Student: Two helices and nearby loops form the surface our nanobody covers: an acidic stretch, a small greasy patch and a polar edge. The target is a DUF732 domain-containing protein from Actinomycetes, possibly just one domain of it. Here are the starting sequences.
Target: MTAYRHIRSSVIPAAALLIAAAPMSRADPIDFYHDVTAIGVTSSDGEEGVIDIGKAICYALEHGRTPEQVARQLFYNSAVSNKNNGISLEQARQEVTFAVNDMCPP
Starting nanobody: QVQLVESGGGLVQAGGSLRLSCAASGALSSLRIVTWFRQAPGKEREFVAAVIIGNDATTYLPSVKGRFTISRDNAKNTVYLQMSSLKPEDTAVYYCGGIEGRTRRGRRRKSYWGQGTQVTVSS

This is the structural model for those sequences.
């Protein structure tokens, strides 16, 4: 969609591809991409980069991190990577919520 | 199908205030997120603020946090952007966008955009 192509926002690195739509009973990484970009979170690696970050969120949660711990790490990492011009903690918390709802396995 | 129409833009002096409205033709509850973006001439479109329709959570571009407030009024089917302490760098066309909630199999979640409303902040 042309409306989202050049949104200025925080930069987060790279790489994944979704090939198949899941059944309606499972979340879809494309939904995660659309939701987080709607709240101003993007990646220099585009859709693939955003989906990779979603996968990293799900991994951290599966391995014992709480949603708040993950959100604070995302916030910190984005601030460091963008010389304190990264995403807000509020954006990071919503990013984690979207990952849980849209992307992470039950 | 949802149509979004922005209004409330105009010319205002620095330090002034404006309230933008984004009126929806369908129920706001069919959208998951409503977002304000802005685009100044020669610049890329920039996220400004969003509201999550289900729980009213909000997010803001850091440079506008504390000056801008996004809100909604379900009775009027409208999302607002209250802008205060306006600065010349806030000058842009402001767009209201919305994205549908999750749909069934074969999904193409539709996004909707208004035509934009000009905000000009003079010194």
């Amino acid at each position: 969609m042309t409306a989202y192509r050049h949104i200025r926002s925080s930069v987060i690195p790279a790489a994944a591809l979704l090939i198949a739509a899941a059944p309606m009973s499972r979340a879809d990484p494309i939904d995660f991409y659309h939701d987080v970009t709607a709240i101003g979170v993007t990646s220099s690696d585009g859709e693939e980069g955003v989906i990779d970050i979603g996968k990293a969120i799900c991994y951290a949660l599966e391995h014992g991190r709480t949603p708040e711990q993950v959100a604070r790490q995302l916030f910190y990492n984005s601030a460091v990577s963008n010389k304190n011009n990264g995403i807000s903690l509020e954006q990071a918390r919503q990013e984690v919520t979207f990952a849980v709802n849209d992307m992470c396995p039950p | 199908q949802v149509q979004l129409v922005e209004s409330g833009g105009g010319l205002v002096q620095a330090g002034g205030s404006l309230r933008l409205s984004c009126a929806a033709s369908g129920a706001l509850s069919s959208l998951r997120i409503v977002t304000w973006f802005r685009q100044a001439p020669g610049k890329e479109r920039e996220f400004v603020a969003a509201v999550i329709i289900g729980n009213d959570a909000t997010t803001y571009l850091p440079s506008v946090k504390g000056r801008f407030t996004i809100s909604r009024d379900n009775a009027k089917n409208t999302v607002y952007l209250q802008m205060s302490s306006l600065k010349p760098e806030d000058t842009a066309v402001y767009y209201c966008g919305g994205i549908e909630g999750r749909t069934r199999r074969g999904r193409r979640r539709k996004s909707y955009w208004g035509q934009g409303t000009q905000v000009t902040v003079s010194s």

Tutor: Residues are numbered sequentially along each chain. The target's D31 and D35 supply the acid, and its A38, I39 and F98 the grease; its E90, Q91 and Q94 line the polar edge. In the starting model, the binder's R32 (CDR1), R102 and R109 (both CDR3) form salt bridges in the acidic stretch. Its I33 (CDR1), A50 and I52 (CDR2) cover greasy residues, and T59 (CDR2) lies on Q91 and Q94. Everything here is computed, not measured: a structure prediction model's interface score, not a lab assay, decides each outcome.

Student: Start with R104G/R109Y, both in CDR3. If this mutant were made, would it lose grip on the target?

Tutor: No, its grip is predicted to tighten, so it becomes the reference. R109 gives up salt bridges with the target's D31 and D35, while Y109 lies against H34. G104 adds a backbone hydrogen bond to D31, and the binder's R102 now pairs with D35. Perhaps an aromatic ring suits H34 while other arginines still answer the acids, but the two replacements come together, so neither gets the credit.

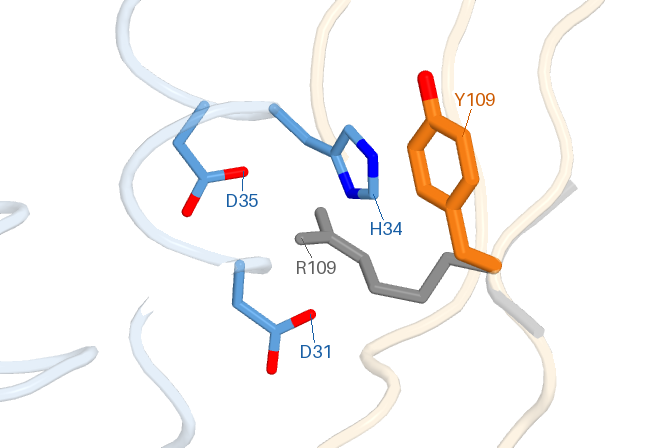
R109Y near the target's D31, H34 and D35, with the old side chain gray, the new one orange and the target blue. These views use one predicted model apiece and draw its polar contacts as dashes; the text counts only contacts that most of the models share.

Student: Would T59A/Y109F, in CDR2 and CDR3, be a gain or a loss for binding to the target?

Tutor: A loss, and a large one by prediction; the reference stays. T59 touches the target's E90 and Q91, and Y109 touches H34. The mutant has no clear predicted placement, so its new contacts can't be read. Alanine offers less surface and phenylalanine lacks the hydroxyl; either change, or both, may matter.

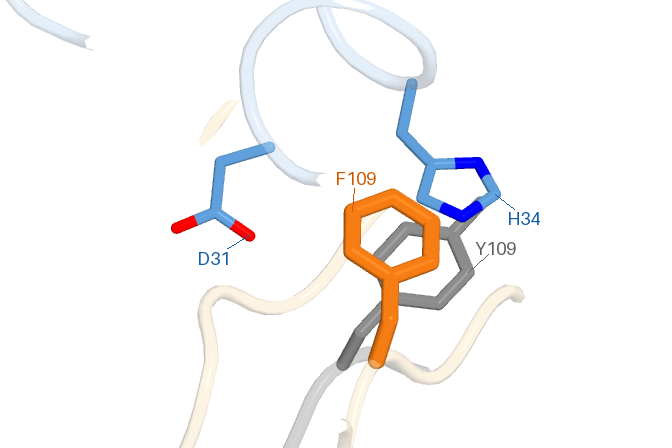
Y109F beside the target's D31 and H34.

Student: Rate R32K/G104S, in CDR1 and CDR3: helps, hurts, or neutral?

Tutor: Hurts, with a large predicted drop, so the reference is unchanged. R32 forms a salt bridge with the target's D35, and G104 a backbone hydrogen bond to D31. Lysine keeps the positive charge, so charge alone doesn't explain the result, and the model settles on no binding position that would.

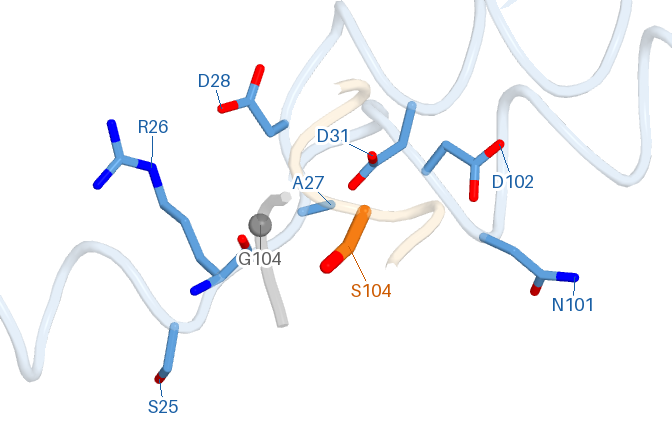
G104S laid onto the earlier design's pose, near the target's D28, D31 and D102.

Student: Next comes A57S/I99F/G106A/S111I, one replacement in CDR2 and three in CDR3. Would this mutant lose grip?

Tutor: No, the model expects a tighter grip, and all four replacements carry forward. S57 hydrogen-bonds to the target's Q94, F99 lies on A38, and I111 reaches H34; A106 touches nothing steadily. The whole pose shifts, and the binder's R102 now pairs with D28 and D31 instead of D35. The added greasy surface in CDR3 may help, though no single replacement is isolated.

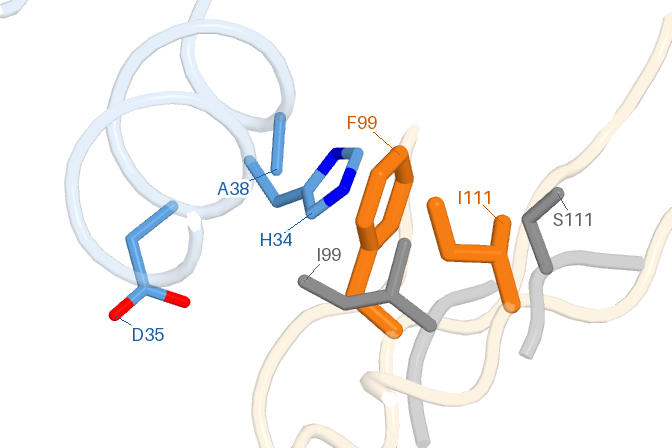
I99F and S111I near the target's H34, D35 and A38.

Student: Would N55T/F99L/Y109R/I111S, in CDR2 and CDR3, be a gain or a loss?

Tutor: A loss, plainly, in the prediction; the reference stays. R109 regains salt bridges with the target's D31 and D35, and L99 touches H34 as well as A38. However, S111 drops I111's contact with H34, and Y109's hydrogen bond to D35 goes. Position 55 is silent either way. Extra contacts don't guarantee a better score, and these don't fully explain the drop.

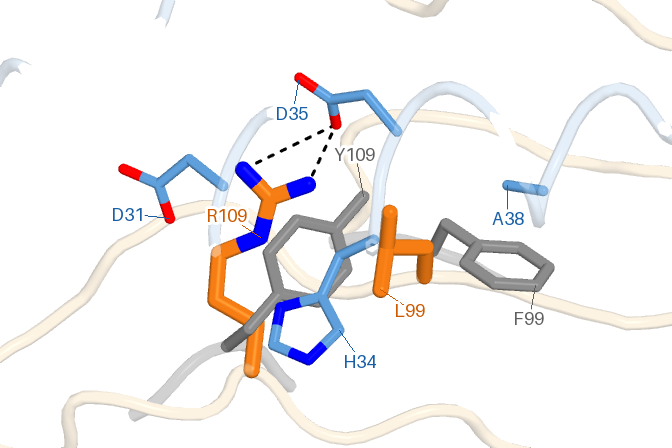
Y109R and F99L near the target's D31, H34, D35 and A38.

Student: Rate T35Y/I52L/S57G/R102G, which spans all three CDRs.

Tutor: Hurts, by a wide predicted margin, and the reference holds. T35's side chain hydrogen-bonds to the backbone of the target's A38, I52 and S57 both meet Q94, and R102 pairs with D28 and D31. Glycine at 102 removes that charge, a likely contributor, but four replacements land at once and the mutant's pose is unclear.

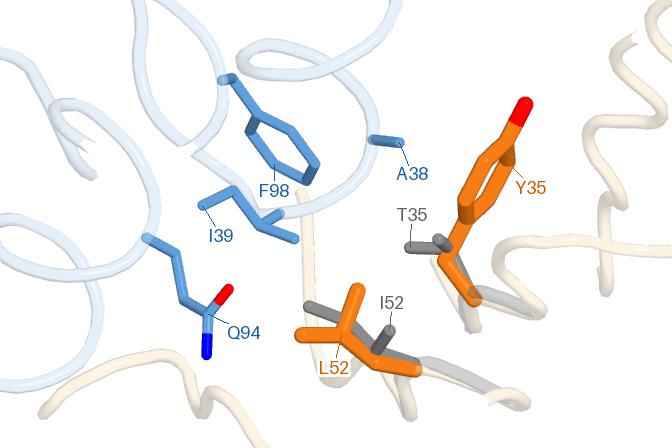
I52L and T35Y laid onto the earlier design's pose, near the target's A38, I39, Q94 and F98.

Student: If R32N/I33P/A50S/T59I, in CDR1 and CDR2, were made, would it lose grip on the target?

Tutor: Yes, its predicted grip loosens greatly, so nothing carries forward. In the reference, R32 pairs with the target's D35, I33 covers A38 and F98, A50 sits on I39, and T59 touches E90 and Q91. Asparagine can't replace arginine's charge, which may be part of it. No trustworthy pose shows which replacement matters most.

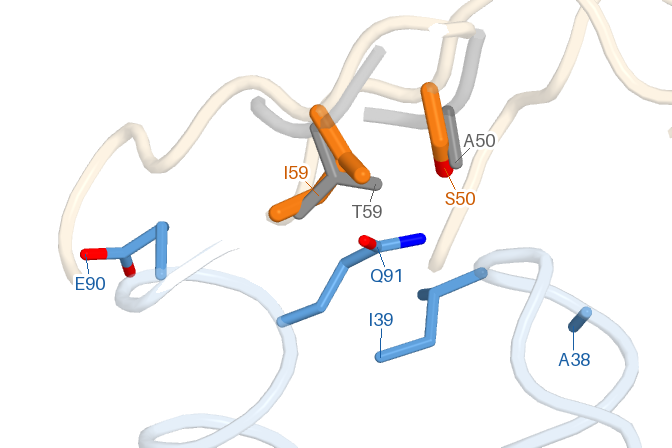
T59I and A50S near the target's A38, I39, E90 and Q91.

Student: Would I33Y/T35I/S57H/T59Q, again in CDR1 and CDR2, be a gain or a loss?

Tutor: A large loss, according to the model, and the reference remains. I33 covers the target's A38 and F98, T35 hydrogen-bonds to A38's backbone, S57 bonds to Q94, and T59 lies on E90 and Q91. Isoleucine at 35 has no hydroxyl to make that bond, one plausible cost among four. The new contacts are too uncertain to describe.

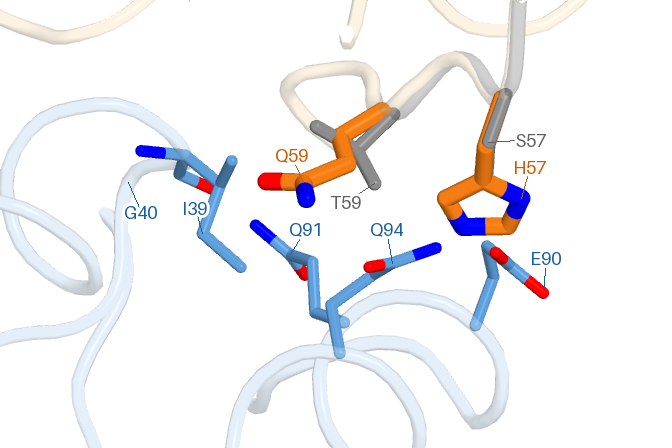
T59Q and S57H laid onto the earlier design's pose, near the target's E90, Q91 and Q94.

Student: Rate R102L/Y109F, both in CDR3.

Tutor: Hurts, with a large drop predicted; the reference doesn't change. R102 forms salt bridges with the target's D28 and D31, while Y109 touches D31, H34 and D35 and hydrogen-bonds to D35. Leucine carries no charge and phenylalanine no hydroxyl, so both may cost something beside these acids. The model offers no firm pose to separate them.

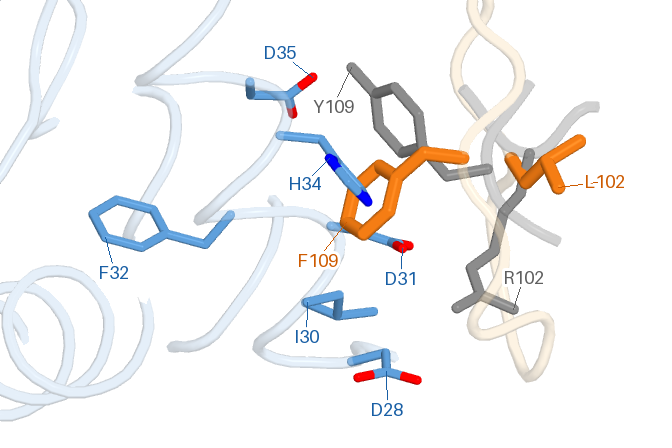
Y109F and R102L laid onto the earlier design's pose, near the target's D28, D31, H34 and D35.

Student: Would A50V/R102W, in CDR2 and CDR3, lose grip?

Tutor: Yes, a great deal of it, by prediction, and the reference stands. A50 sits on the target's I39, and R102 pairs with D28 and D31. Tryptophan is large but uncharged, so it can't replace those salt bridges. Valine's part remains unknown, because the mutant's placement is unresolved.

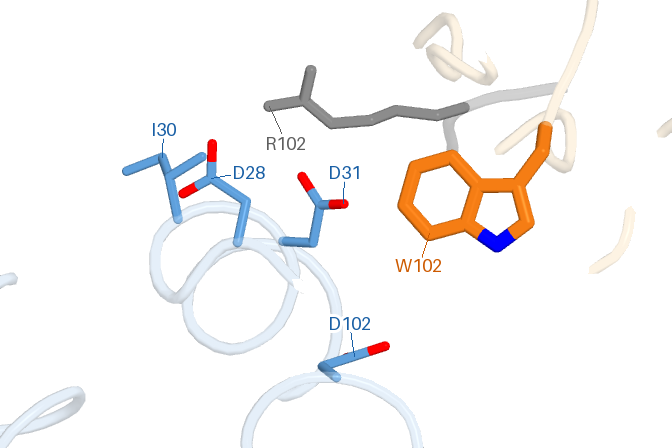
R102W laid onto the earlier design's pose, near the target's D28, D31 and D102.

Student: Is I52N/Y109N, in CDR2 and CDR3, a gain or a loss?

Tutor: A loss, again predicted to be large; the reference is kept. I52 lies on the target's Q94, and Y109 spans D31, H34 and D35. Asparagine has neither isoleucine's greasy surface nor tyrosine's ring, which may explain the fall. The two effects can't be told apart, and the model finds no dependable pose.

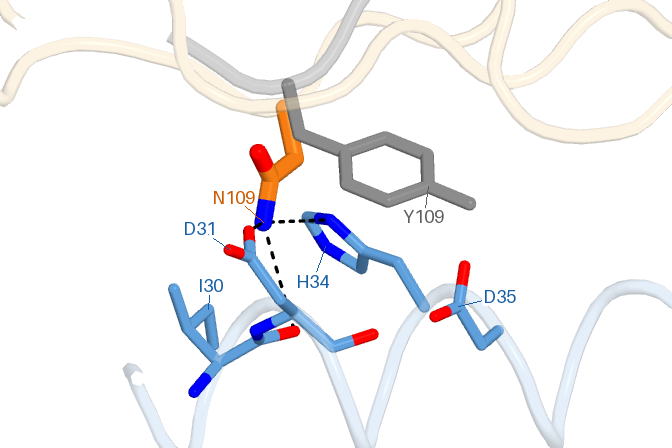
Y109N near the target's D31, H34 and D35.

Student: Rate R102A/Y109F in CDR3: helps, hurts, or neutral?

Tutor: Hurts, and the predicted damage is large, so the reference stays put. R102's salt bridges with the target's D28 and D31 can't form from alanine, and phenylalanine can't make Y109's hydrogen bond to D35. Those losses fit the result, but they arrive together, and no clear pose emerges.

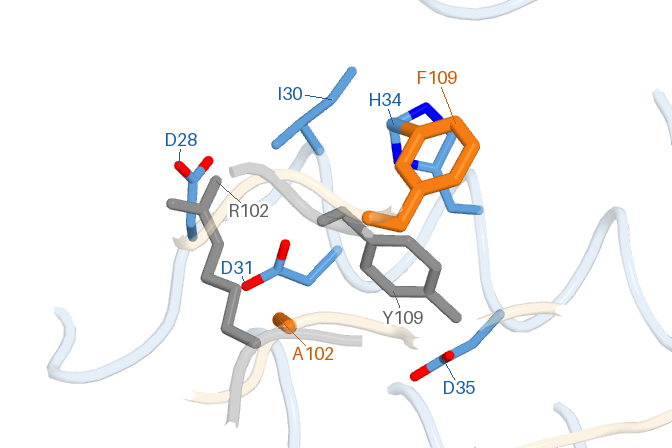
Y109F and R102A near the target's D28, D31, H34 and D35.

Student: If T59V/G104R, in CDR2 and CDR3, were made, would it lose grip?

Tutor: No, its grip is predicted to tighten, and the mutant becomes the reference. V59 keeps T59's contacts with the target's E90 and Q91 and adds I39; the binder's F47, in the framework, also reaches A38. A greasier side chain plausibly suits I39. R104 restores the starting residue and touches nothing steadily, though its share isn't isolated.

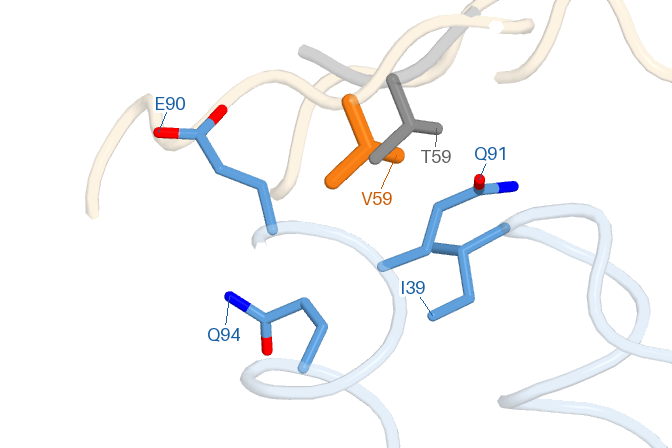
T59V near the target's I39, E90, Q91 and Q94.

Student: Would I33L alone, in CDR1, be a gain or a loss?

Tutor: A loss, a plain one in the model's ranking; the reference stays. L33 still touches the target's A38 but loses F98. Elsewhere, T35 loses its packing on A38, A50 its contact with I39, and I111 its contact with H34. Leucine is just as greasy, so its different shape may be what fits poorly. Here a single replacement carries the whole effect.

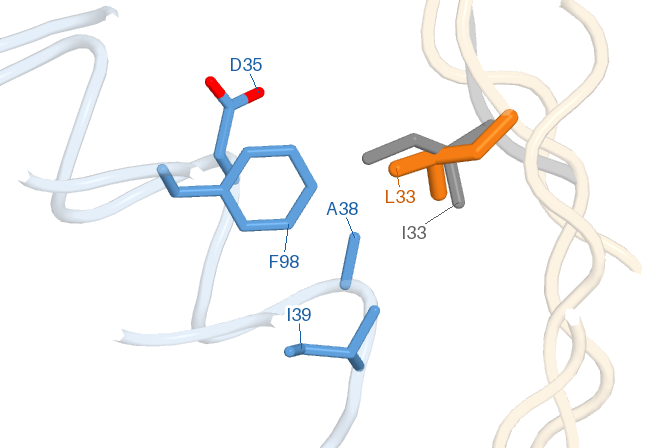
I33L near the target's D35, A38, I39 and F98.

Student: Rate R32A/T35L, both in CDR1.

Tutor: Hurts, with another large predicted drop, and the reference is unchanged. R32 pairs with the target's D35, and T35 hydrogen-bonds to A38's backbone. Alanine has no charge and leucine no hydroxyl, so both interactions are probably lost. The uncertain pose leaves their shares open.

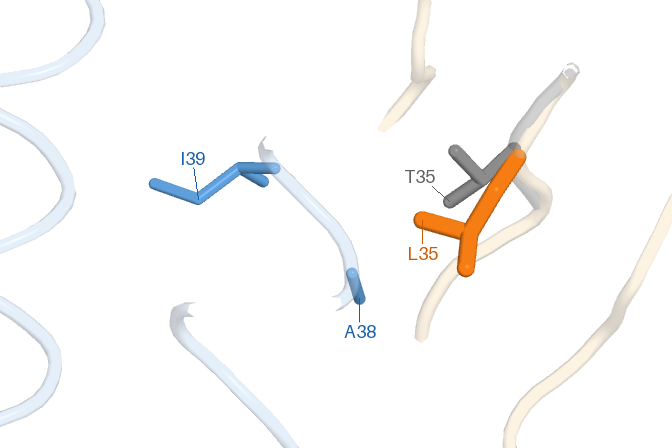
T35L laid onto the earlier design's pose, near the target's A38 and I39.

Student: Would V59F alone, in CDR2, lose grip on the target?

Tutor: No, a tighter grip is predicted, and F59 enters the reference. It keeps V59's contacts with the target's I39, E90 and Q91 and adds Q94. The larger aromatic side chain probably covers more of this edge, and as the only replacement, it earns the credit.

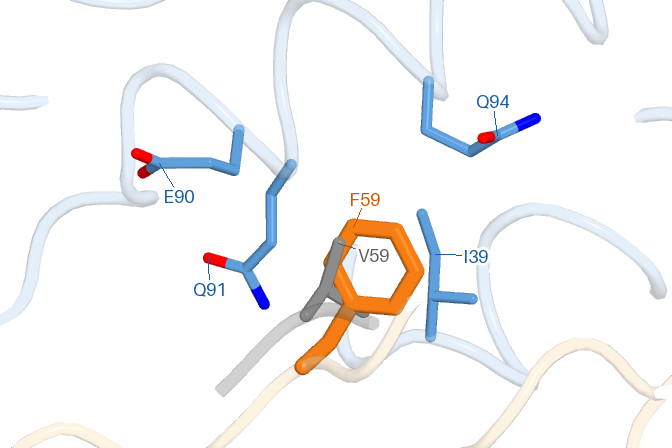
V59F near the target's I39, E90, Q91 and Q94.

Student: Which design finishes as the overall best?

Tutor: That last mutant, ranked far better than the start, with a confidently predicted interface. Whether it really binds is unknown.
Final nanobody: QVQLVESGGGLVQAGGSLRLSCAASGALSSLRIVTWFRQAPGKEREFVAAVIIGNDSTFYLPSVKGRFTISRDNAKNTVYLQMSSLKPEDTAVYYCGGFEGRTRRARRYKIYWGQGTQVTVSS

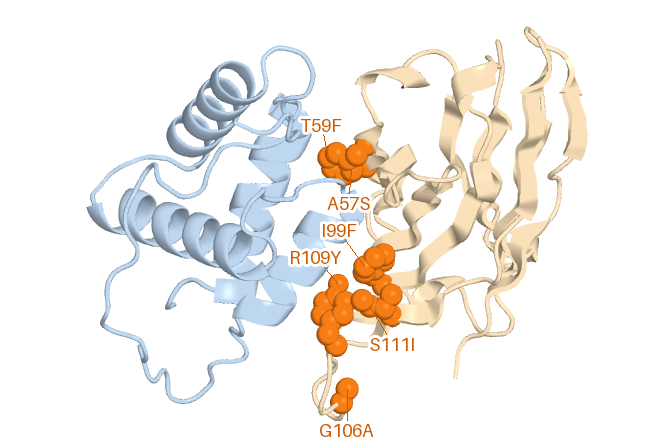
The whole final complex, with the target pale blue, the nanobody pale orange and the side chains that differ from the start as orange spheres.

Student: So what does this target want from a binder?

Tutor: The predictions favor positive charge facing the acids: arginine at 32 by the target's D35, and at 102 by D31. Every swap there falls badly, even lysine at 32, but always alongside other replacements. They favor tyrosine at 109, beside D31, H34 and D35; phenylalanine, asparagine and arginine all do worse in later mixed mutants.

For the greasy patch, keep isoleucine at 33, where leucine alone costs binding in the model. Threonine at 35 looks valuable for its hydrogen bond to A38, and alanine at 50 and isoleucine at 52 are safest left alone, though none of these three is tested singly. Phenylalanine at 99 and isoleucine at 111 look favorable, with the same doubt.

At 59, by I39 and the polar edge, phenylalanine beats valine in a clean comparison. Alanine, isoleucine and glutamine appear there only in mixed mutants that fail, so their own effects stay open. Above all, avoid stripping charge near the acids, and don't assume that more contacts mean a better predicted binder.